Minibinder variants against an HTH MarR-type domain-containing protein

Target, an HTH MarR-type domain-containing protein: MGIEDRIKTSRFQDDWHKATINILYTNNWLSNLLEDRASRKSITLQQFNVLRILRGQYPKPASNSTIRERMINTTPDISRLVERIVTKGLVTRTKNKADKRAVDLLITEKGLQLLEELEADMNLSTILSKNLTAQEAQLLSDLLDKMRGEV

Starting design, a 92-residue minibinder: GELERLRRRLRAIRERLLREIREELAAAKTEKEMFEIFRKFKRKAADEFYQEAANVKPSLIGEVVEASNQVQNELDDIADEFVEAFKKAQNQ

Backbone model:
């Protein structure tokens, strides 16, 4: 069942148009799957992604700019996003001793435990390997890099 | 022209989606319902914007992507706003 069946237009202008729409559709499909999985622990996918960023450099604290730099999509209000996960007890926020205008963000033990509990549900390799071989996944990754590399 | 007509359609989609999710979140009785509504609107928004992207010339796809990203971020903010307000009301 291809993209033509999922979108109400059967007349893409060309193969590049079809590929572009398919990428957008597939990103939405994957994001919705992960959003459902994250909601099982009462967090949004964006909150989950922040926790993963903080775990990735734990025990070194991170700043808001580190989170903004590392997020895949553009999120205009990182401070609000961080405030929500601090309120949930998943992250601590303290003032940086060397620069009082900066904050130090650390994932809490509760946050680490939450990520551990979601680990299996958020395993993308399990989801994608059902339908793609390892060689096909590598080719897909190479093609995605290629389309972004040249104008 | 075509760009102004597209922008008008995208703005209408955005305004309707933001209105509808607020109405549904305001009527929700549980946090679980609120996350179900949130996920529903994330999908609904993406489907509507991808339908627009499929029907415009390739040079205008960027406009649709920008609008979609903006709405996705706004839906995140709205859902979080309502969930936090609900939690505060439960604690009073």
């Amino acid at each position: 069942m291809g993209i033509e069946d999922r979108i109400k237009t059967s007349r893409f202008q060309d193969d590049w148009h079809k590929a572009t729409i398919n990428i957008l559709y597939t990103n939405n499909w994957l994001s919705n799957l992960l959003e459902d999985r994250a909601s099982r622990k009462s967090i949004t996918l964006q909150q989950f992604n922040v926790l993963r960023i903080l775990r990735g450099q734990y025990p070194k604290p991170a700043s808001n700019s580190t989170i903004r730099e590392r997020m895949i999509n553009t999120t205009p209000d990182i401070s609000r996003l961080v405030e929500r996960i601090v309120t949930k007890g998943l992250v601590t926020r303290t003032k940086n001793k060397a620069d009082k205008r900066a904050v130090d963000l650390l994932i809490t033990e509760k946050g680490l435990q939450l990520l551990e509990e979601l680990e299996a549900d958020m395993n993308l390799s399990t989801i994608l390997s059902k339908n793609l071989t390892a060689q096909e996944a590598q080719l897909l990754s190479d093609l995605l890099d290629k389309m972004r590399g040249e104008v | 022209g075509e760009l102004e007509r597209l922008r008008r359609r995208l703005r209408a989609i955005r305004e309707r989606l933001l209105r509808e999710i607020r109405e549904e979140l305001a009527a929700a009785k549980t946090e679980k319902e609120m996350f179900e509504i949130f996920r529903k609107f994330k999908r609904k928004a993406a489907d509507e914007f991808y339908q627009e992207a499929a029907n415009v010339k390739p040079s205008l796809i960027g406009e649709v992507v920008e609008a979609s990203n903006q709405v996705q971020n706004e839906l995140d903010d709205i859902a979080d706003e309502f969930v936090e307000a609900f939690k505060k009301a439960q604690n009073q």

The site lay mostly on target helices, with some loop residues. It included a largely nonpolar stretch around Ile21, Leu24 and Tyr25, the acidic Glu35 and Asp36, a loop at Ser42 to Thr44, and the basic Arg80 and Arg84. The binder met this surface with its second and third helices. All structures and binding effects described here were predicted by computer, and none was measured in an experiment. Each candidate was made from, and compared with, the working design, meaning the highest-ranked sequence up to that point.

1. P58V, in binder helix 3, was predicted to be tolerated, with no real change in rank. Pro58 had rested against target Gln13, whereas valine found no lasting partner. Elsewhere, binder Gln51 gained contact with target Ile7. The proline's contact appeared dispensable, and the working design stayed as it was.

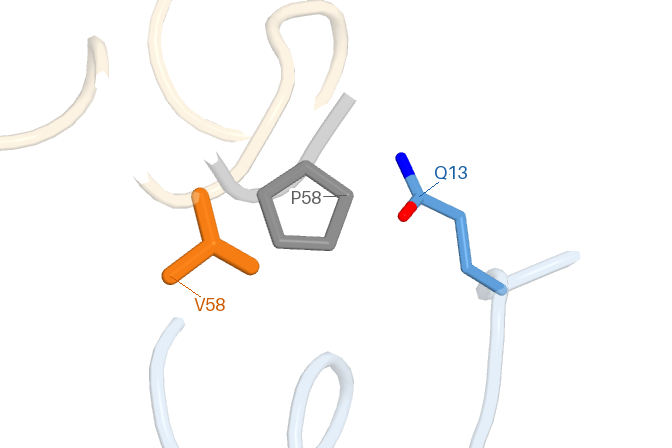
P58V beside target Gln13, with the old side chain in gray, the new one in orange and target residues in blue. In every panel, a dashed line is a polar contact in that particular model; the text counts only contacts that most of the models share.

2. R39V, in helix 2, ranked far higher and became the working design. Arginine had formed a salt bridge with target Asp36 and a hydrogen bond with Ser39. Valine gave these up but still lay against Glu35 and Asp36. Binder Ala54 and Pro58 gained contact with target Ile7 and His17, respectively, while binder Tyr50 lost its hydrogen bond to the target's Leu24 backbone. A compact side chain may have let the helix settle better, although the contacts alone did not explain so large a gain.

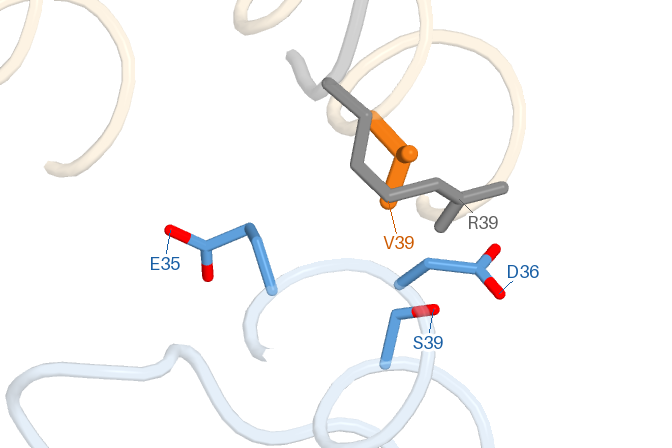
R39V with target Glu35, Asp36 and Ser39.

3. Q51M, also in helix 2, left the ranking about level and was not kept. Glutamine had hydrogen-bonded to the backbone of target Lys8. Methionine instead lay against Ile7 and Lys8, and binder Glu84 picked up contact with target Arg84. The added packing may have offset the lost bond.

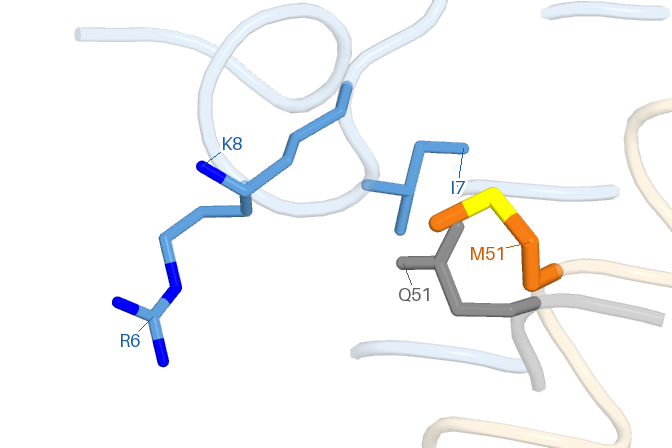
Q51M with target Arg6, Ile7 and Lys8.

4. F35W outperformed the working design in silico and was carried forward. From helix 2, phenylalanine had covered target Ser39, Ser42 and Ile43, and the larger indole extended to Thr44 as well. Binder Ala54 gained contact with target Ile21 and binder Asp76 with target Thr44, while Pro58 left target His17. Fuller coverage of the loop was a plausible source of the gain.

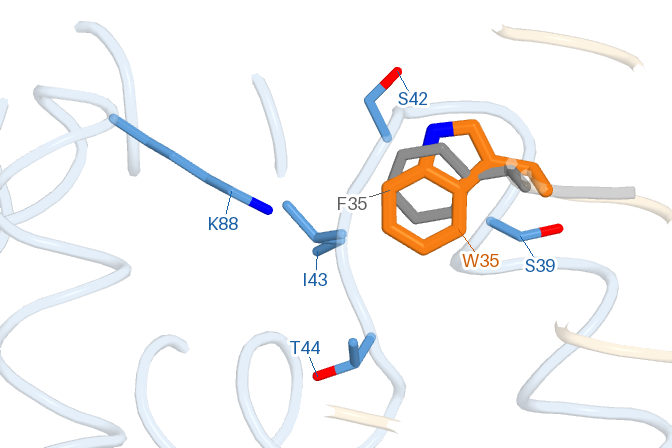
F35W with target Ser39, Ser42, Ile43, Thr44 and Lys88.

5. N73D, in helix 3, was expected neither to help nor to hurt, and was set aside. Asparagine had hydrogen-bonded to target Gln46 and leaned on Pro76, but aspartate only grazed them. Binder Ala54 also lost contact with target Ile7. These interactions apparently contributed little.

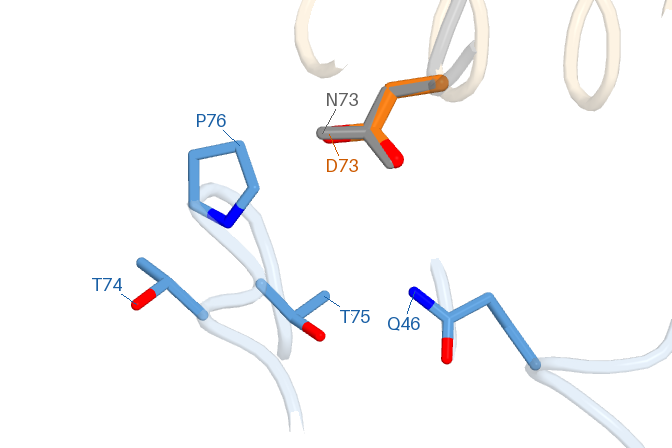
N73D with target Gln46, Thr74, Thr75 and Pro76.

6. F38R was predicted to be severely damaging and was dropped. The phenyl ring in helix 2 had sat against target Glu35 and Thr44. Arginine merely brushed Thr44 and, despite its charge, formed no salt bridge with Glu35. The hydrogen bonds from binder Glu31 to target Ser42 and from binder Asp80 to target Gln47 also disappeared, as did binder Asp76's contact with Thr44. The ring may therefore have helped seat both helices.

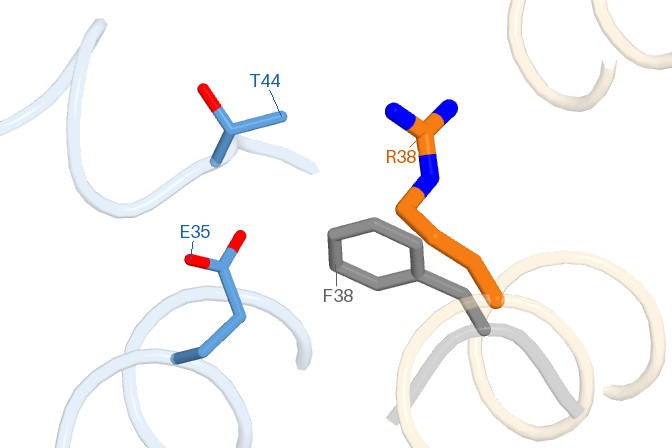
F38R with target Glu35 and Thr44.

7. Y50L was predicted to improve binding, and it joined R39V and F35W in the working design. Tyrosine at this helix 2 position had touched target Leu24 and the polar Asn28, whereas leucine nestled among Ile7, Leu24 and Tyr25. A branched aliphatic side chain probably fitted this hydrophobic patch better than the longer phenol.

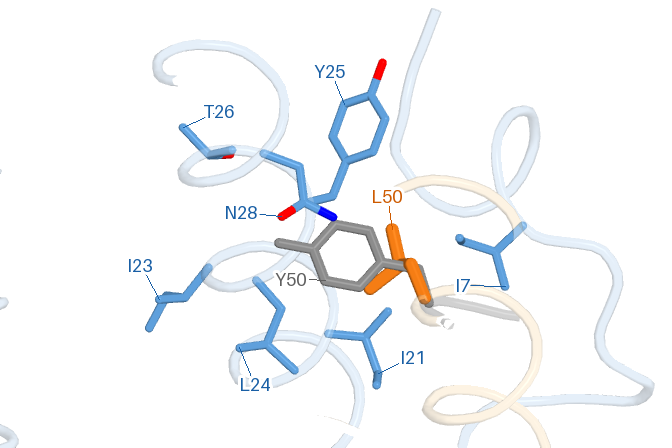
Y50L with nearby target residues, including Ile7, Leu24, Tyr25 and Asn28.

8. F38I ranked lower and was not kept. Isoleucine made no persistent contact with the target, where phenylalanine had reached Glu35 and Thr44. Taken with the arginine result, this suggested that the position needed the reach and flat face of a ring, and that hydrophobicity alone was not enough.

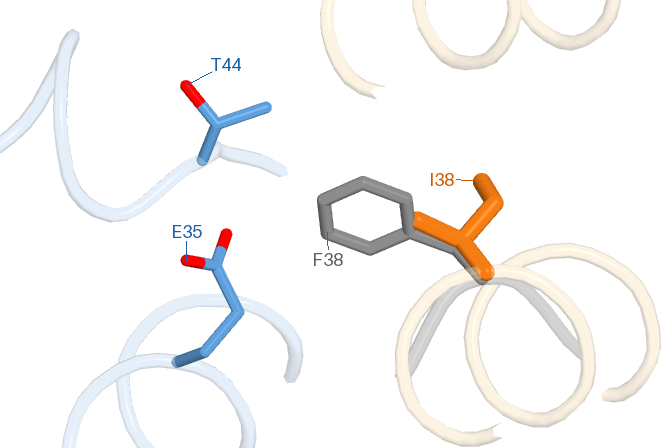
F38I with target Glu35 and Thr44.

9. A54Y, in helix 2, performed about as well as the working design in silico and was not adopted. Alanine had touched only target Ile21. Tyrosine also spread over Ile7, Thr9, Phe12 and His17, and hydrogen-bonded to Thr9 and the Arg11 backbone. There was evidently room for a ring, but the contacts did not explain why it brought no benefit.

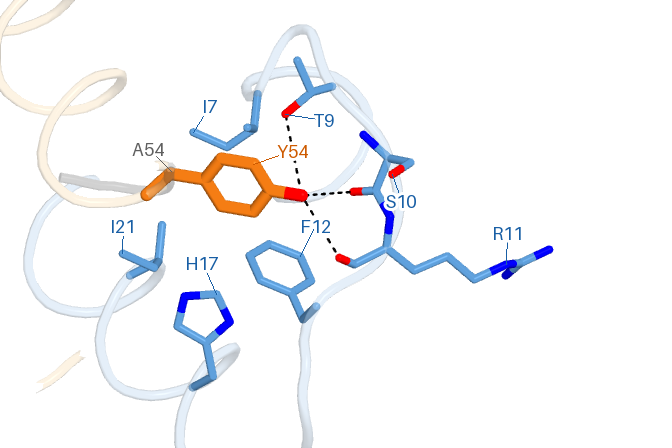
A54Y with nearby target residues, including Ile7, Thr9, Arg11, Phe12, His17 and Ile21.

10. N55Q was predicted to be neutral, so asparagine stayed in helix 2. It had lain against target Thr9 and hydrogen-bonded to that residue and to the Lys8 backbone. The longer glutamine retained only the bond to Thr9. A new hydrogen bond from binder Gln51 to the backbone of target Arg6 may have compensated.

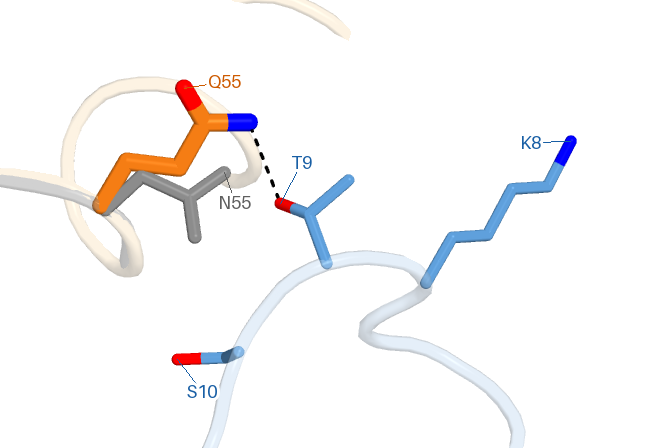
N55Q with target Lys8, Thr9 and Ser10.

11. With A46H, in helix 2, the candidate ranked about the same and was passed over. Alanine had sat against target Asn28 and hydrogen-bonded to it through the binder backbone. Histidine still touched Asn28 but bonded to Asn32 instead, which seemed an even exchange.

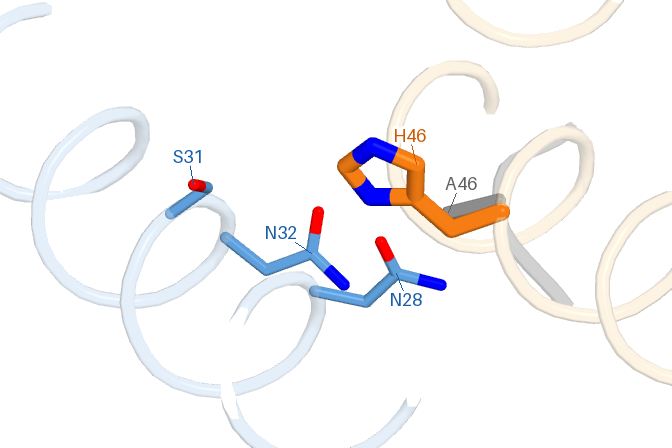
A46H with target Asn28, Ser31 and Asn32.

12. P58V, tried again on the updated working design, was once more predicted to be tolerated and was not retained. Proline now touched target Gln13 and His17, of which valine kept only His17. In both backgrounds, then, the Gln13 contact seemed to matter little.

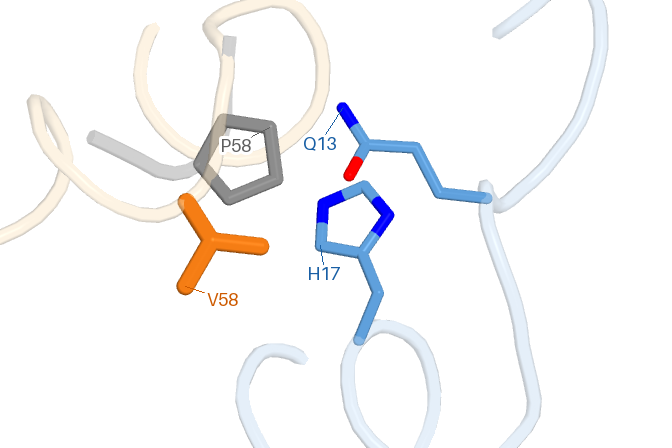
P58V with target Gln13 and His17.

13. V39Y underperformed in silico, and valine was kept. Tyrosine preserved valine's contact with target Asp36 and added Asn32, so lost contacts could not account for the decline. Both arginine and tyrosine had fared worse than valine, which pointed to a preference for a small side chain here.

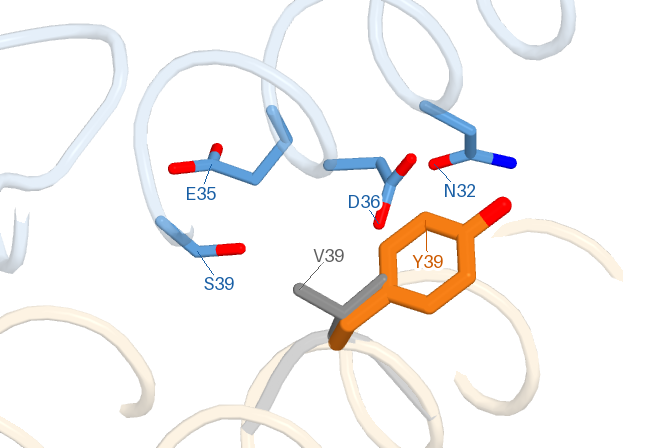
V39Y with target Asn32, Glu35, Asp36 and Ser39.

14. W35S was predicted to impair binding greatly and was rejected. Tryptophan had spanned target Ser39, Ser42, Ile43 and Thr44, while serine scarcely reached Ser39. Along with tryptophan's advantage over phenylalanine, this implied that broad aromatic coverage mattered, even against a surface rich in hydroxyl groups.

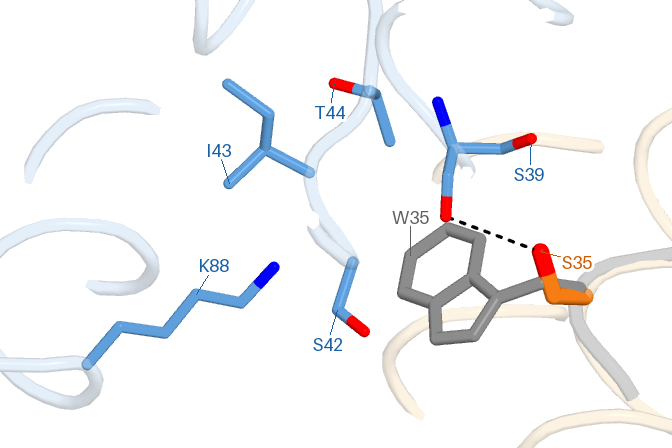
W35S with target Ser39, Ser42, Ile43, Thr44 and Lys88.

15. K42E, in helix 2, was expected to hurt and was discarded. Lysine had lain along target Glu35 and formed a salt bridge with it. The mutation put a negative charge beside that same carboxylate, probably turning attraction into repulsion.

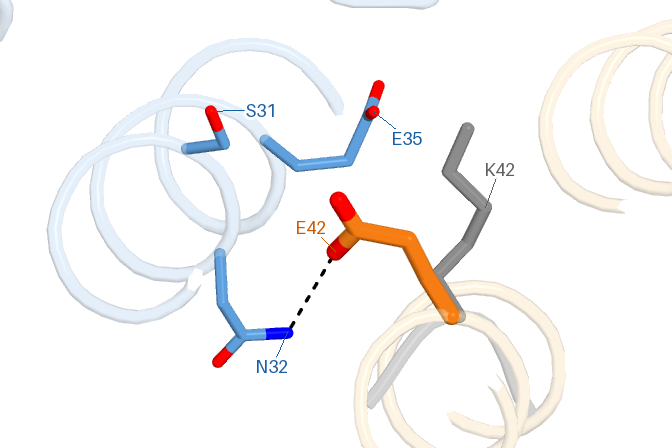
K42E with target Ser31, Asn32 and Glu35.

16. N73Y made no appreciable difference to the ranking and was not carried forward. Asparagine's hydrogen bond to target Gln46 gave way to a ring lying across Gln46, Thr74, Thr75 and Pro76, with a hydrogen bond to the Thr74 backbone. Neither the sparse contact of aspartate nor the broad contact of tyrosine shifted the outcome, so this helix 3 position appeared permissive.

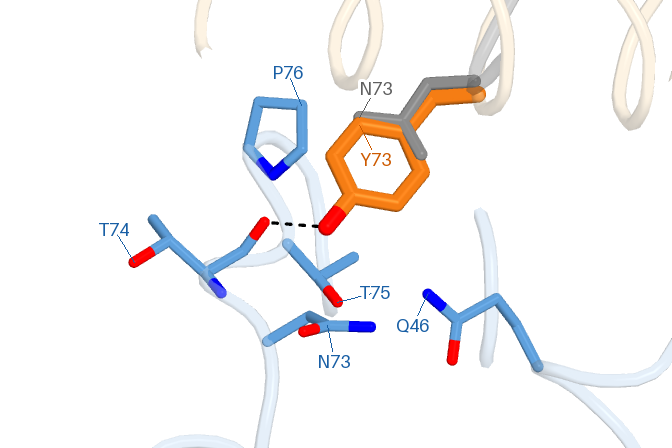
Binder N73Y with nearby target residues, including Gln46, Thr74, Thr75 and Pro76.

The best design overall combined R39V, F35W and Y50L. It ranked far higher than the starting design, and its interface was predicted with confidence.

Final design: GELERLRRRLRAIRERLLREIREELAAAKTEKEMWEIFVKFKRKAADEFLQEAANVKPSLIGEVVEASNQVQNELDDIADEFVEAFKKAQNQ

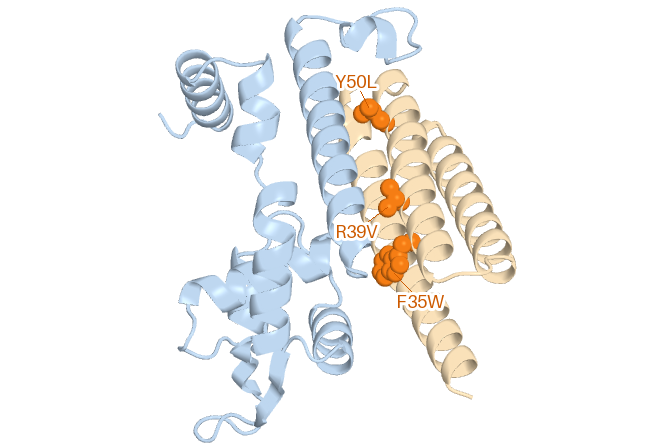
The final complex, with the target in pale blue, the binder in pale orange and side chains that differ from the start as orange spheres.

Among the positions tested, those that carried the predicted interface all lay on binder helix 2. The predictions favored a large aromatic at 35, best of all tryptophan, over the target's Ser42 to Thr44 loop, and phenylalanine at 38 against target Glu35 and Thr44. They also favored a compact valine at 39 beside target Asp36, a positive lysine at 42 opposite target Glu35, and leucine at 50 on the patch formed by target Ile7, Leu24 and Tyr25. On helix 3, binder Asp77 and Asp80 made modelled salt bridges with target Arg80 and Lys88, respectively, though no candidate tested their importance.

Binder positions 46, 51, 54, 55, 58 and 73 tolerated the mutations tried, and extra contact there brought no predicted advantage. The changes to avoid, according to the predictions, were a small polar residue at 35, loss of the ring at 38, a long or bulky side chain at 39, and a negative charge at 42.